# Mutations in a minibinder designed against ribosomal protein bS16

The target is the bacterial small ribosomal subunit protein bS16.

Target sequence: MTVIRLTRIGRKKKPFYRVVVTDSRKRRDGGWIESIGYYNPLSEPKDIKIDKERLNYWKGVGAKMSERVEKLSQKA

Starting sequence of the 90-residue minibinder: GEDSDDYYKLTARQIILFAKFDARMAAKGEDVTSLIPQIVDVLAGQKPEPKVTREAVRILEEILAKTQNPETRKVLEDAIETILKDLEAQ

Modelled complex:
Amino acid sequence: MTVIRLTRIGRKKKPFYRVVVTDSRKRRDGGWIESIGYYNPLSEPKDIKIDKERLNYWKGVGAKMSERVEKLSQKA
Amino acid sequence: GEDSDDYYKLTARQIILFAKFDARMAAKGEDVTSLIPQIVDVLAGQKPEPKVTREAVRILEEILAKTQNPETRKVLEDAIETILKDLEAQ
């Protein structure tokens, strides 16, 4: 199953997220297909970017969004 | 404060995937200036094999070659210099 989710990167005390398309059938990093956005919660205003064309493509082929990505996409 | 355990672990594939996203956004004309320091920080924290770092530099050089904004060009030039100096110090 293909899932669009946030992954936290960088420093443990300075959160930064990338929005990624993953294949849940594969383990760890082998299931990462594409990065389609980012979210910096420490910026003011908060810096959110999602590539809507790629998001719509993956949704159109049946990918599921995590709850967190769904909420972010409403604000992007 | 120094803290070498302060980073989430990433693989070489993940690092390059993020750099390629930044390049794709730049190719579409999006402003990627704020993303370049994040790639520098990732490389400094992950310290991947040199071949991975050099691939990331090649991607940043591709962005630089297509970017006209002087501020973005300066950020990219400074980032590439920092990464290569760190690589030489390894």

All structures and effects on binding reported here are computational predictions, not measurements.

## Trial 1: T11S

Binder T11, in the loop before helix 1, hydrogen-bonds to target D29 and rests against it. Against the parent sequence, here the starting design, T11S likely ties on binding. Serine keeps the hydrogen bond but loses the packing, suggesting that the threonine methyl group adds little. The mutation is not retained.

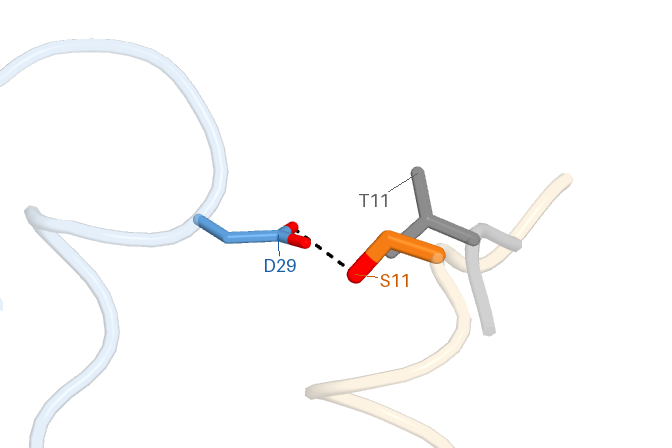
T11S beside target D29, with the old side chain in gray, the new one in orange and target residues in blue. Each close-up shows one of several predicted models, with close polar atoms joined by dashes; a bond that most other predictions lack is treated as absent in the text.

## Trial 2: S34A

Binder S34, in helix 2, only grazes target D47. After S34A, the binder is predicted to hold the target about as tightly as the parent sequence does. Alanine makes no persistent contact, and in this background there seems to be little to lose. The parent sequence is unchanged.

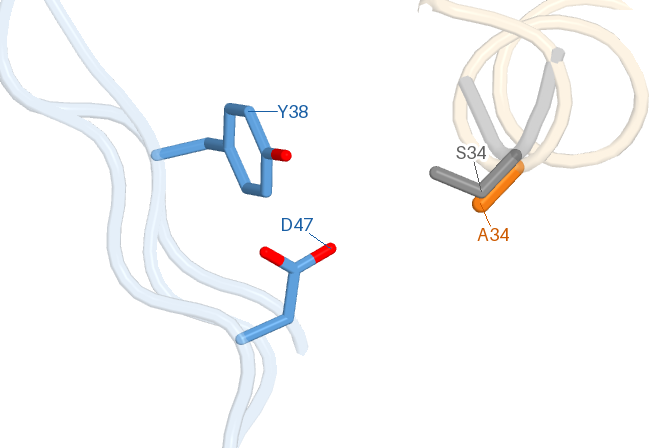
S34A with target Y38 and D47.

## Trial 3: Q14L/F18L/D22A

In binder helix 1, Q14 lies against target D29 and W32, F18 contacts target I9, R18, W32 and S35, and D22 forms a salt bridge with target R18. Predicted binding after Q14L/F18L/D22A is much weaker. The variant cannot be placed reliably on the target, so its contacts are unknown. Removal of the salt bridge is a plausible cause, although the mutations are not separated here. All are discarded.

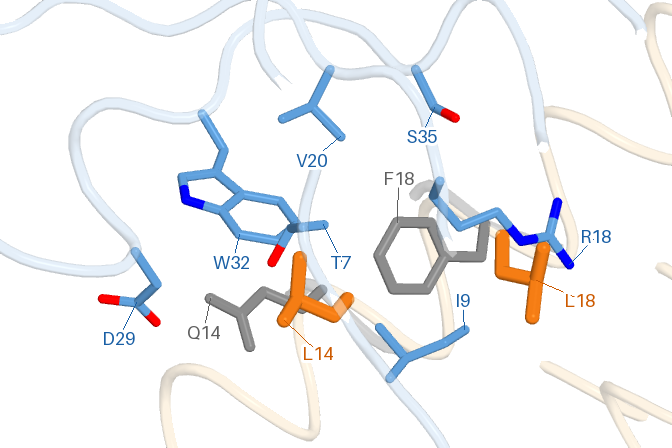
F18L and Q14L laid onto the parent pose, with target I9, R18, D29, W32 and nearby residues.

## Trial 4: D3S/E30F/L35A

Binder D3, near the N-terminus, has no lasting target contact. Binder E30, in the loop between helices 1 and 2, packs and pairs its charge with target K49, while L35 in helix 2 touches target Y38. In the prediction, D3S/E30F/L35A strongly favors binding, and the variant becomes the parent sequence.

Binder S3 remains unengaged, F30 lies against target K49 without a salt bridge, and A35 contacts target F16 as well as Y38. The binder gains backbone hydrogen bonds from D31 to target K49 and from S34 to target N40, while its Y7 and Y8 lose some contacts. A smaller residue at position 35 may let helix 2 settle closer to the target, but no single mutation can be credited.

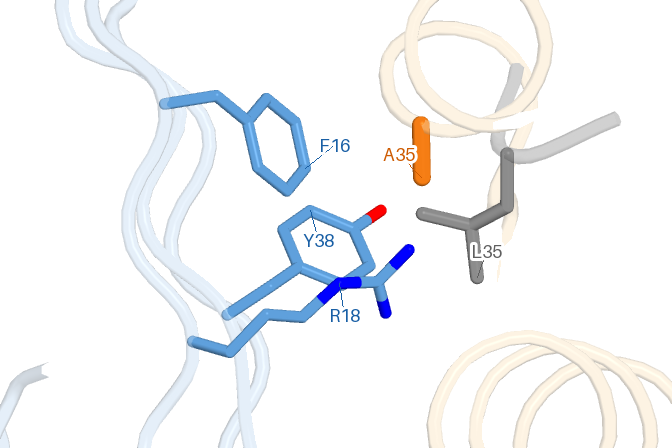
L35A with target F16, R18 and Y38.

## Trial 5: D22A/F30Y/Q38L

Binder D22 pairs with target R18, and F30 touches target K49. Binder Q38, in helix 2, contacts target I9 and F16 and hydrogen-bonds to target R18. Against the parent sequence, D22A/F30Y/Q38L likely loses on binding by a wide margin. Binder Y30 and L38 preserve the packing, but neither A22 nor L38 engages target R18. Depriving that arginine of both polar partners probably contributes to the loss. The variant is dropped.

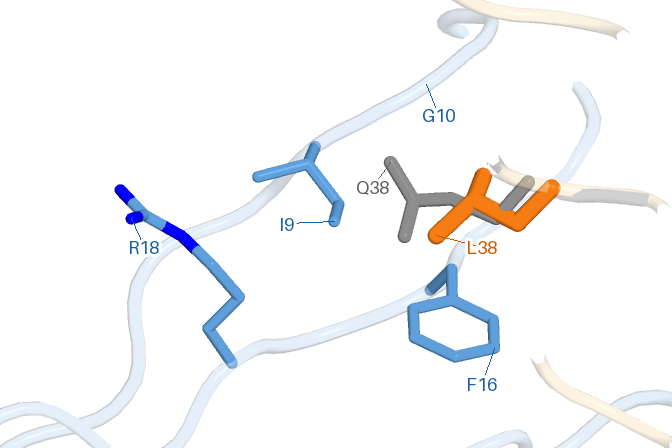
Q38L with target I9, G10, F16 and R18.

## Trial 6: D22E/S34T/D41L

Binder D22 forms a salt bridge with target R18, as does D41, in helix 2, with target K14. Binder S34 now hydrogen-bonds to target N40 and D47. After D22E/S34T/D41L, the binder is expected to hold the target far more loosely than the parent sequence does.

Binder E22 keeps its salt bridge, but T34 bonds only to target D47, and L41 merely brushes target R11. The lost polar contacts along helix 2 offer a likely explanation, though a cost from the longer glutamate cannot be excluded. The parent sequence stands.

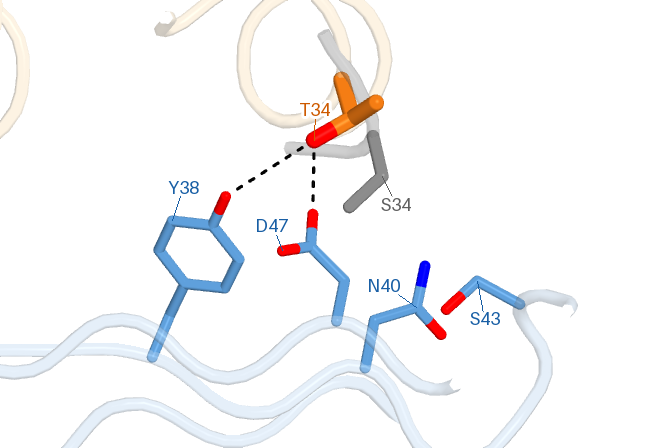
S34T with target Y38, N40, S43 and D47.

## Trial 7: S34A

In the current parent sequence, binder S34 hydrogen-bonds to target N40 and D47, with a further backbone bond to N40. Computed binding after S34A is much weaker, and serine is kept. Alanine makes only glancing contacts, and the binder also loses the packing of A35 on target F16 and the salt bridge from D41 to target K14. The contrast with trial 2 suggests that the hydroxyl matters once it is positioned to form hydrogen bonds.

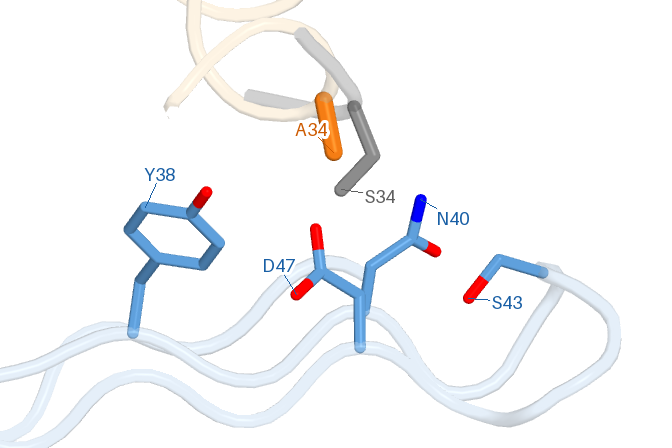
S34A with target Y38, N40, S43 and D47.

## Trial 8: F18L

Binder F18, in helix 1, sits against target I9, R18, V20, W32 and S35. F18L is predicted to favor binding and joins the parent sequence. Leucine retains contact with target I9, R18 and W32. Nearby, binder L10 gains packing on target W32, and binder R13 gains a salt bridge with target D29. The smaller hydrophobic side chain may allow the start of helix 1 to seat better. This also suggests that F18L alone does not account for the loss in trial 3, although the background differs.

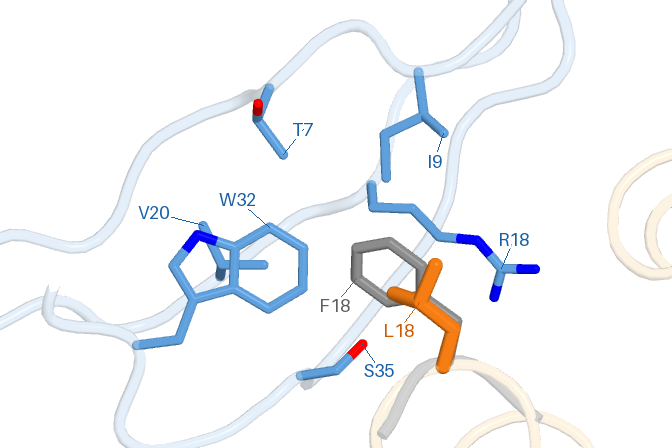
F18L with target T7, I9, R18, V20, W32 and S35.

## Trial 9: D41K

Binder D41 links helix 2 to target K14 through a salt bridge. Against the parent sequence, D41K likely loses heavily on binding. Lysine finds no stable partner, and the binder adopts a different pose. Charge reversal probably replaces attraction with repulsion near the basic target loop carrying R11 and K14. Aspartate is retained.

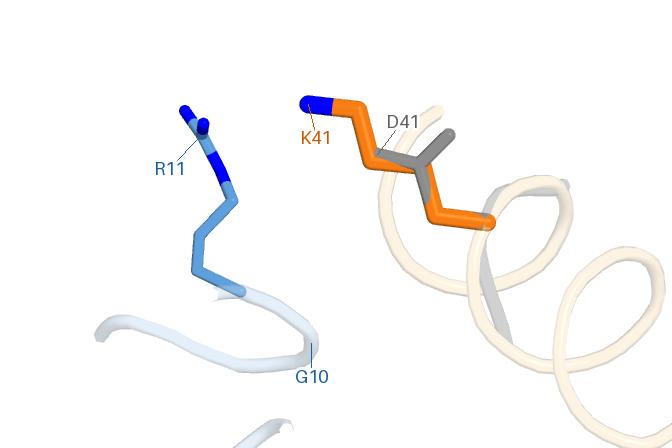
D41K with target G10 and R11, the parent binder laid onto the variant's pose.

## Trial 10: D22K

Binder D22 supplies the negative charge opposite target R18. After D22K, the modelled binder holds the target far more loosely than the parent sequence does. No dependable pose emerges, so contacts cannot be assigned, but placing lysine opposite arginine would be expected to remove the salt bridge and add repulsion. The mutation is rejected.

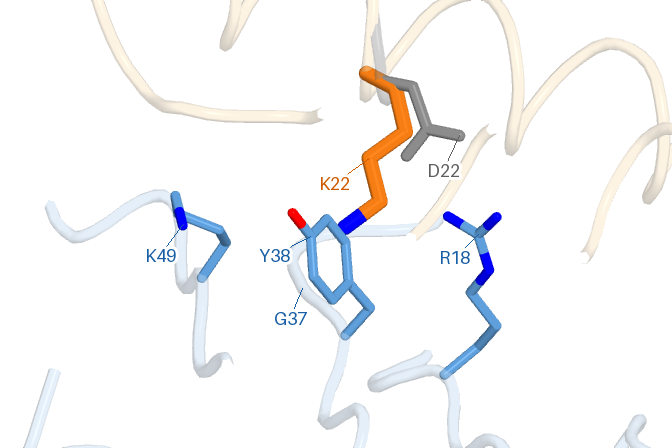
D22K laid onto the parent pose, with target R18, G37, Y38 and K49.

## Trial 11: A35I

Binder A35 nestles against the aromatic target residues F16 and Y38. Predicted binding after A35I is weaker. Isoleucine keeps only the Y38 contact, and the salt bridge from binder R13 to target D29 disappears, although the binder's N-terminal loop gains contacts. The bulkier, β-branched side chain may hold helix 2 away from the surface. Alanine stays.

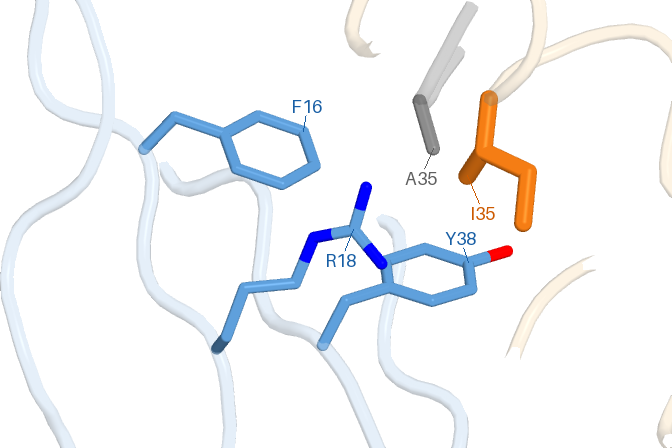
A35I with target F16, R18 and Y38.

## Trial 12: D22Y

Binder D22 ties helix 1 to target R18. In the model, D22Y strongly disfavors binding. Tyrosine only skims target F16 and Y38, and binder L10, T11 and R13 lose contacts with target I9 or D29. A large neutral ring apparently cannot replace the charge pair, and the parent sequence is kept.

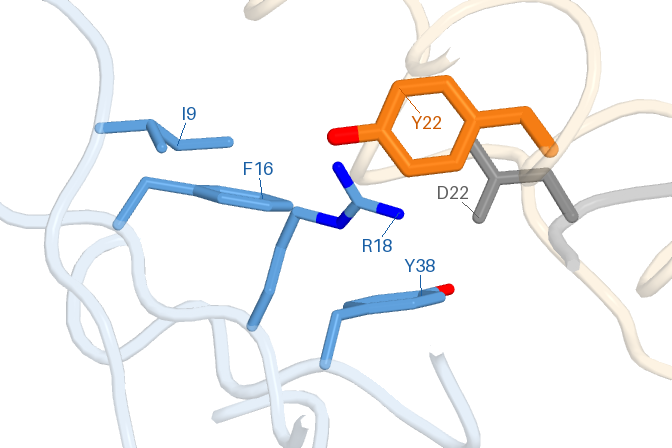
D22Y with target I9, F16, R18 and Y38.

## Trial 13: L17H/D31N/A65K

Binder L17, in helix 1, rests on target W32, and loop residue D31 makes a backbone hydrogen bond to target K49. Binder A65, in helix 3, has no regular target contact. Against the parent sequence, L17H/D31N/A65K likely loses substantially on binding.

Binder N31 preserves the backbone bond and K65 remains unengaged, whereas H17 leaves target W32. Binder T11 and R13 also lose interactions with target D29. Loss of hydrophobic packing at position 17 is the simplest interpretation, but the other mutations also make the binder more positive against a basic target. None is carried forward.

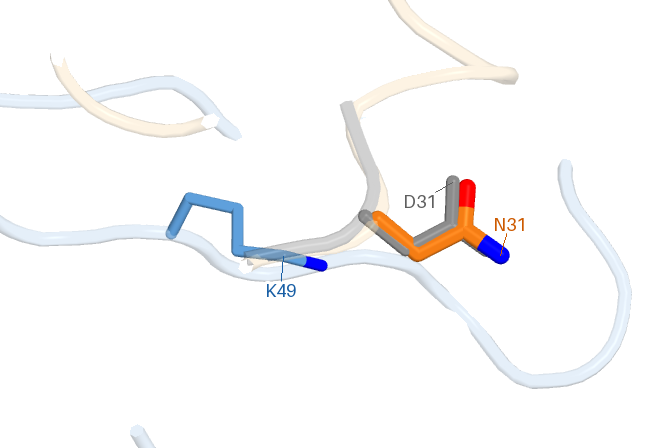
D31N with target K49.

## Trial 14: S34A

With F18L in the parent sequence, binder S34 still hydrogen-bonds to target N40 and D47. After S34A, the binder is predicted to hold the target more loosely. Alanine forms none of these bonds, and binder A35 again loses target F16. A new backbone bond from binder D31 to target Y38 apparently does not compensate. The penalty is smaller than in trial 7 but supports the same role for serine, which is retained.

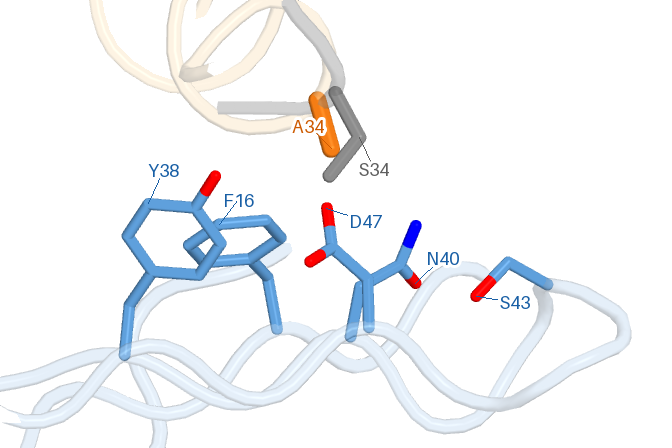
S34A with target F16, Y38, N40, S43 and D47.

## Trial 15: D22E/S34T/A35Q

On the binder, D22 pairs with target R18, S34 bonds to target N40 and D47, and A35 contacts target F16 and Y38. Modelled binding after D22E/S34T/A35Q is much weaker.

Binder E22 maintains the salt bridge, but T34 scarcely reaches target D47. Binder Q35 hydrogen-bonds to target Y38 and D47 while losing target F16. Added bulk at positions 34 and 35 may spoil a close fit despite the new bonds. As in trial 6, D22E and S34T occur together, so their effects remain unresolved. The variant is discarded.

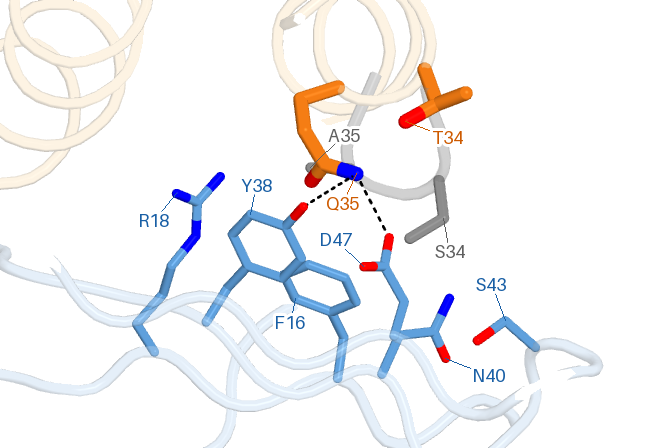
A35Q and S34T with target F16, R18, Y38, N40, S43 and D47.

## Trial 16: Y7W/L17N/F21W

Binder Y7, in the N-terminal loop, lightly touches target R11, and L17 lies on target W32. Binder F21, in helix 1, covers the target strand from S35 to Y38 and reaches target K49. Y7W/L17N/F21W is computed to strongly disfavor binding.

Binder W7 and N17 make no sustained contact, and W21 shifts to target residues W32 through S35. Binder R24 loses its salt bridge with target D51 and approaches the like-charged target R54. Both a polar residue at position 17 and a larger ring at position 21 could displace helix 1. The mutations are not adopted.

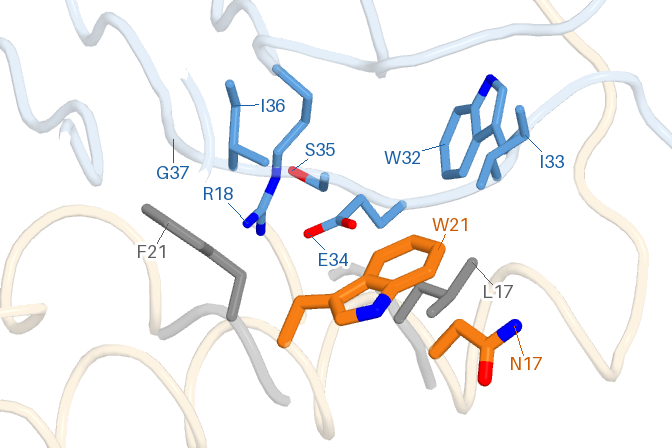
F21W and L17N with target R18 and W32 through G37.

## Final design: D3S/F18L/E30F/L35A

The best design combines the mutations of trials 4 and 8 and is predicted to bind far more strongly than the starting design.

Final sequence: GESSDDYYKLTARQIILLAKFDARMAAKGFDVTSAIPQIVDVLAGQKPEPKVTREAVRILEEILAKTQNPETRKVLEDAIETILKDLEAQ

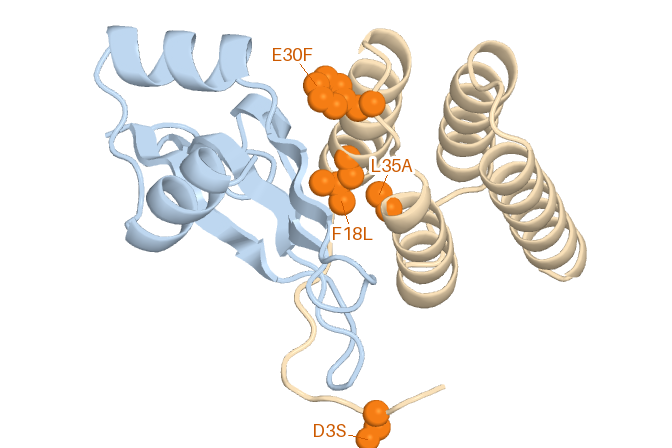
The final complex, with the target in pale blue, the binder in pale orange and side chains that differ from the start as orange spheres.

The predictions favor a binder whose first two helices present closely fitting hydrophobic residues flanked by polar contacts. On helix 1, these are leucine at position 17 against target W32, leucine in preference to phenylalanine at 18 against target I9 and W32, and phenylalanine at 21 over target S35 to Y38. On helix 2, they favor a small alanine at 35 against target F16 and Y38, beside a serine at 34 that hydrogen-bonds to target N40 and D47.

Acidic residues are favored at binder positions 22 and 41, opposite target R18 and K14. Binder Q38 also bonds to target R18, while the binder's R13, R24 and K28 pair with acidic target residues, although these contributions are not tested individually.

The predictions argue against charge reversal at binder positions 22 and 41, loss of the acid at 22, removal of an engaged hydroxyl at 34 and added bulk at 35. Polar residues at 17, tryptophan at 21 and threonine at 34 also appear unfavorable, but that evidence comes only from combined mutations.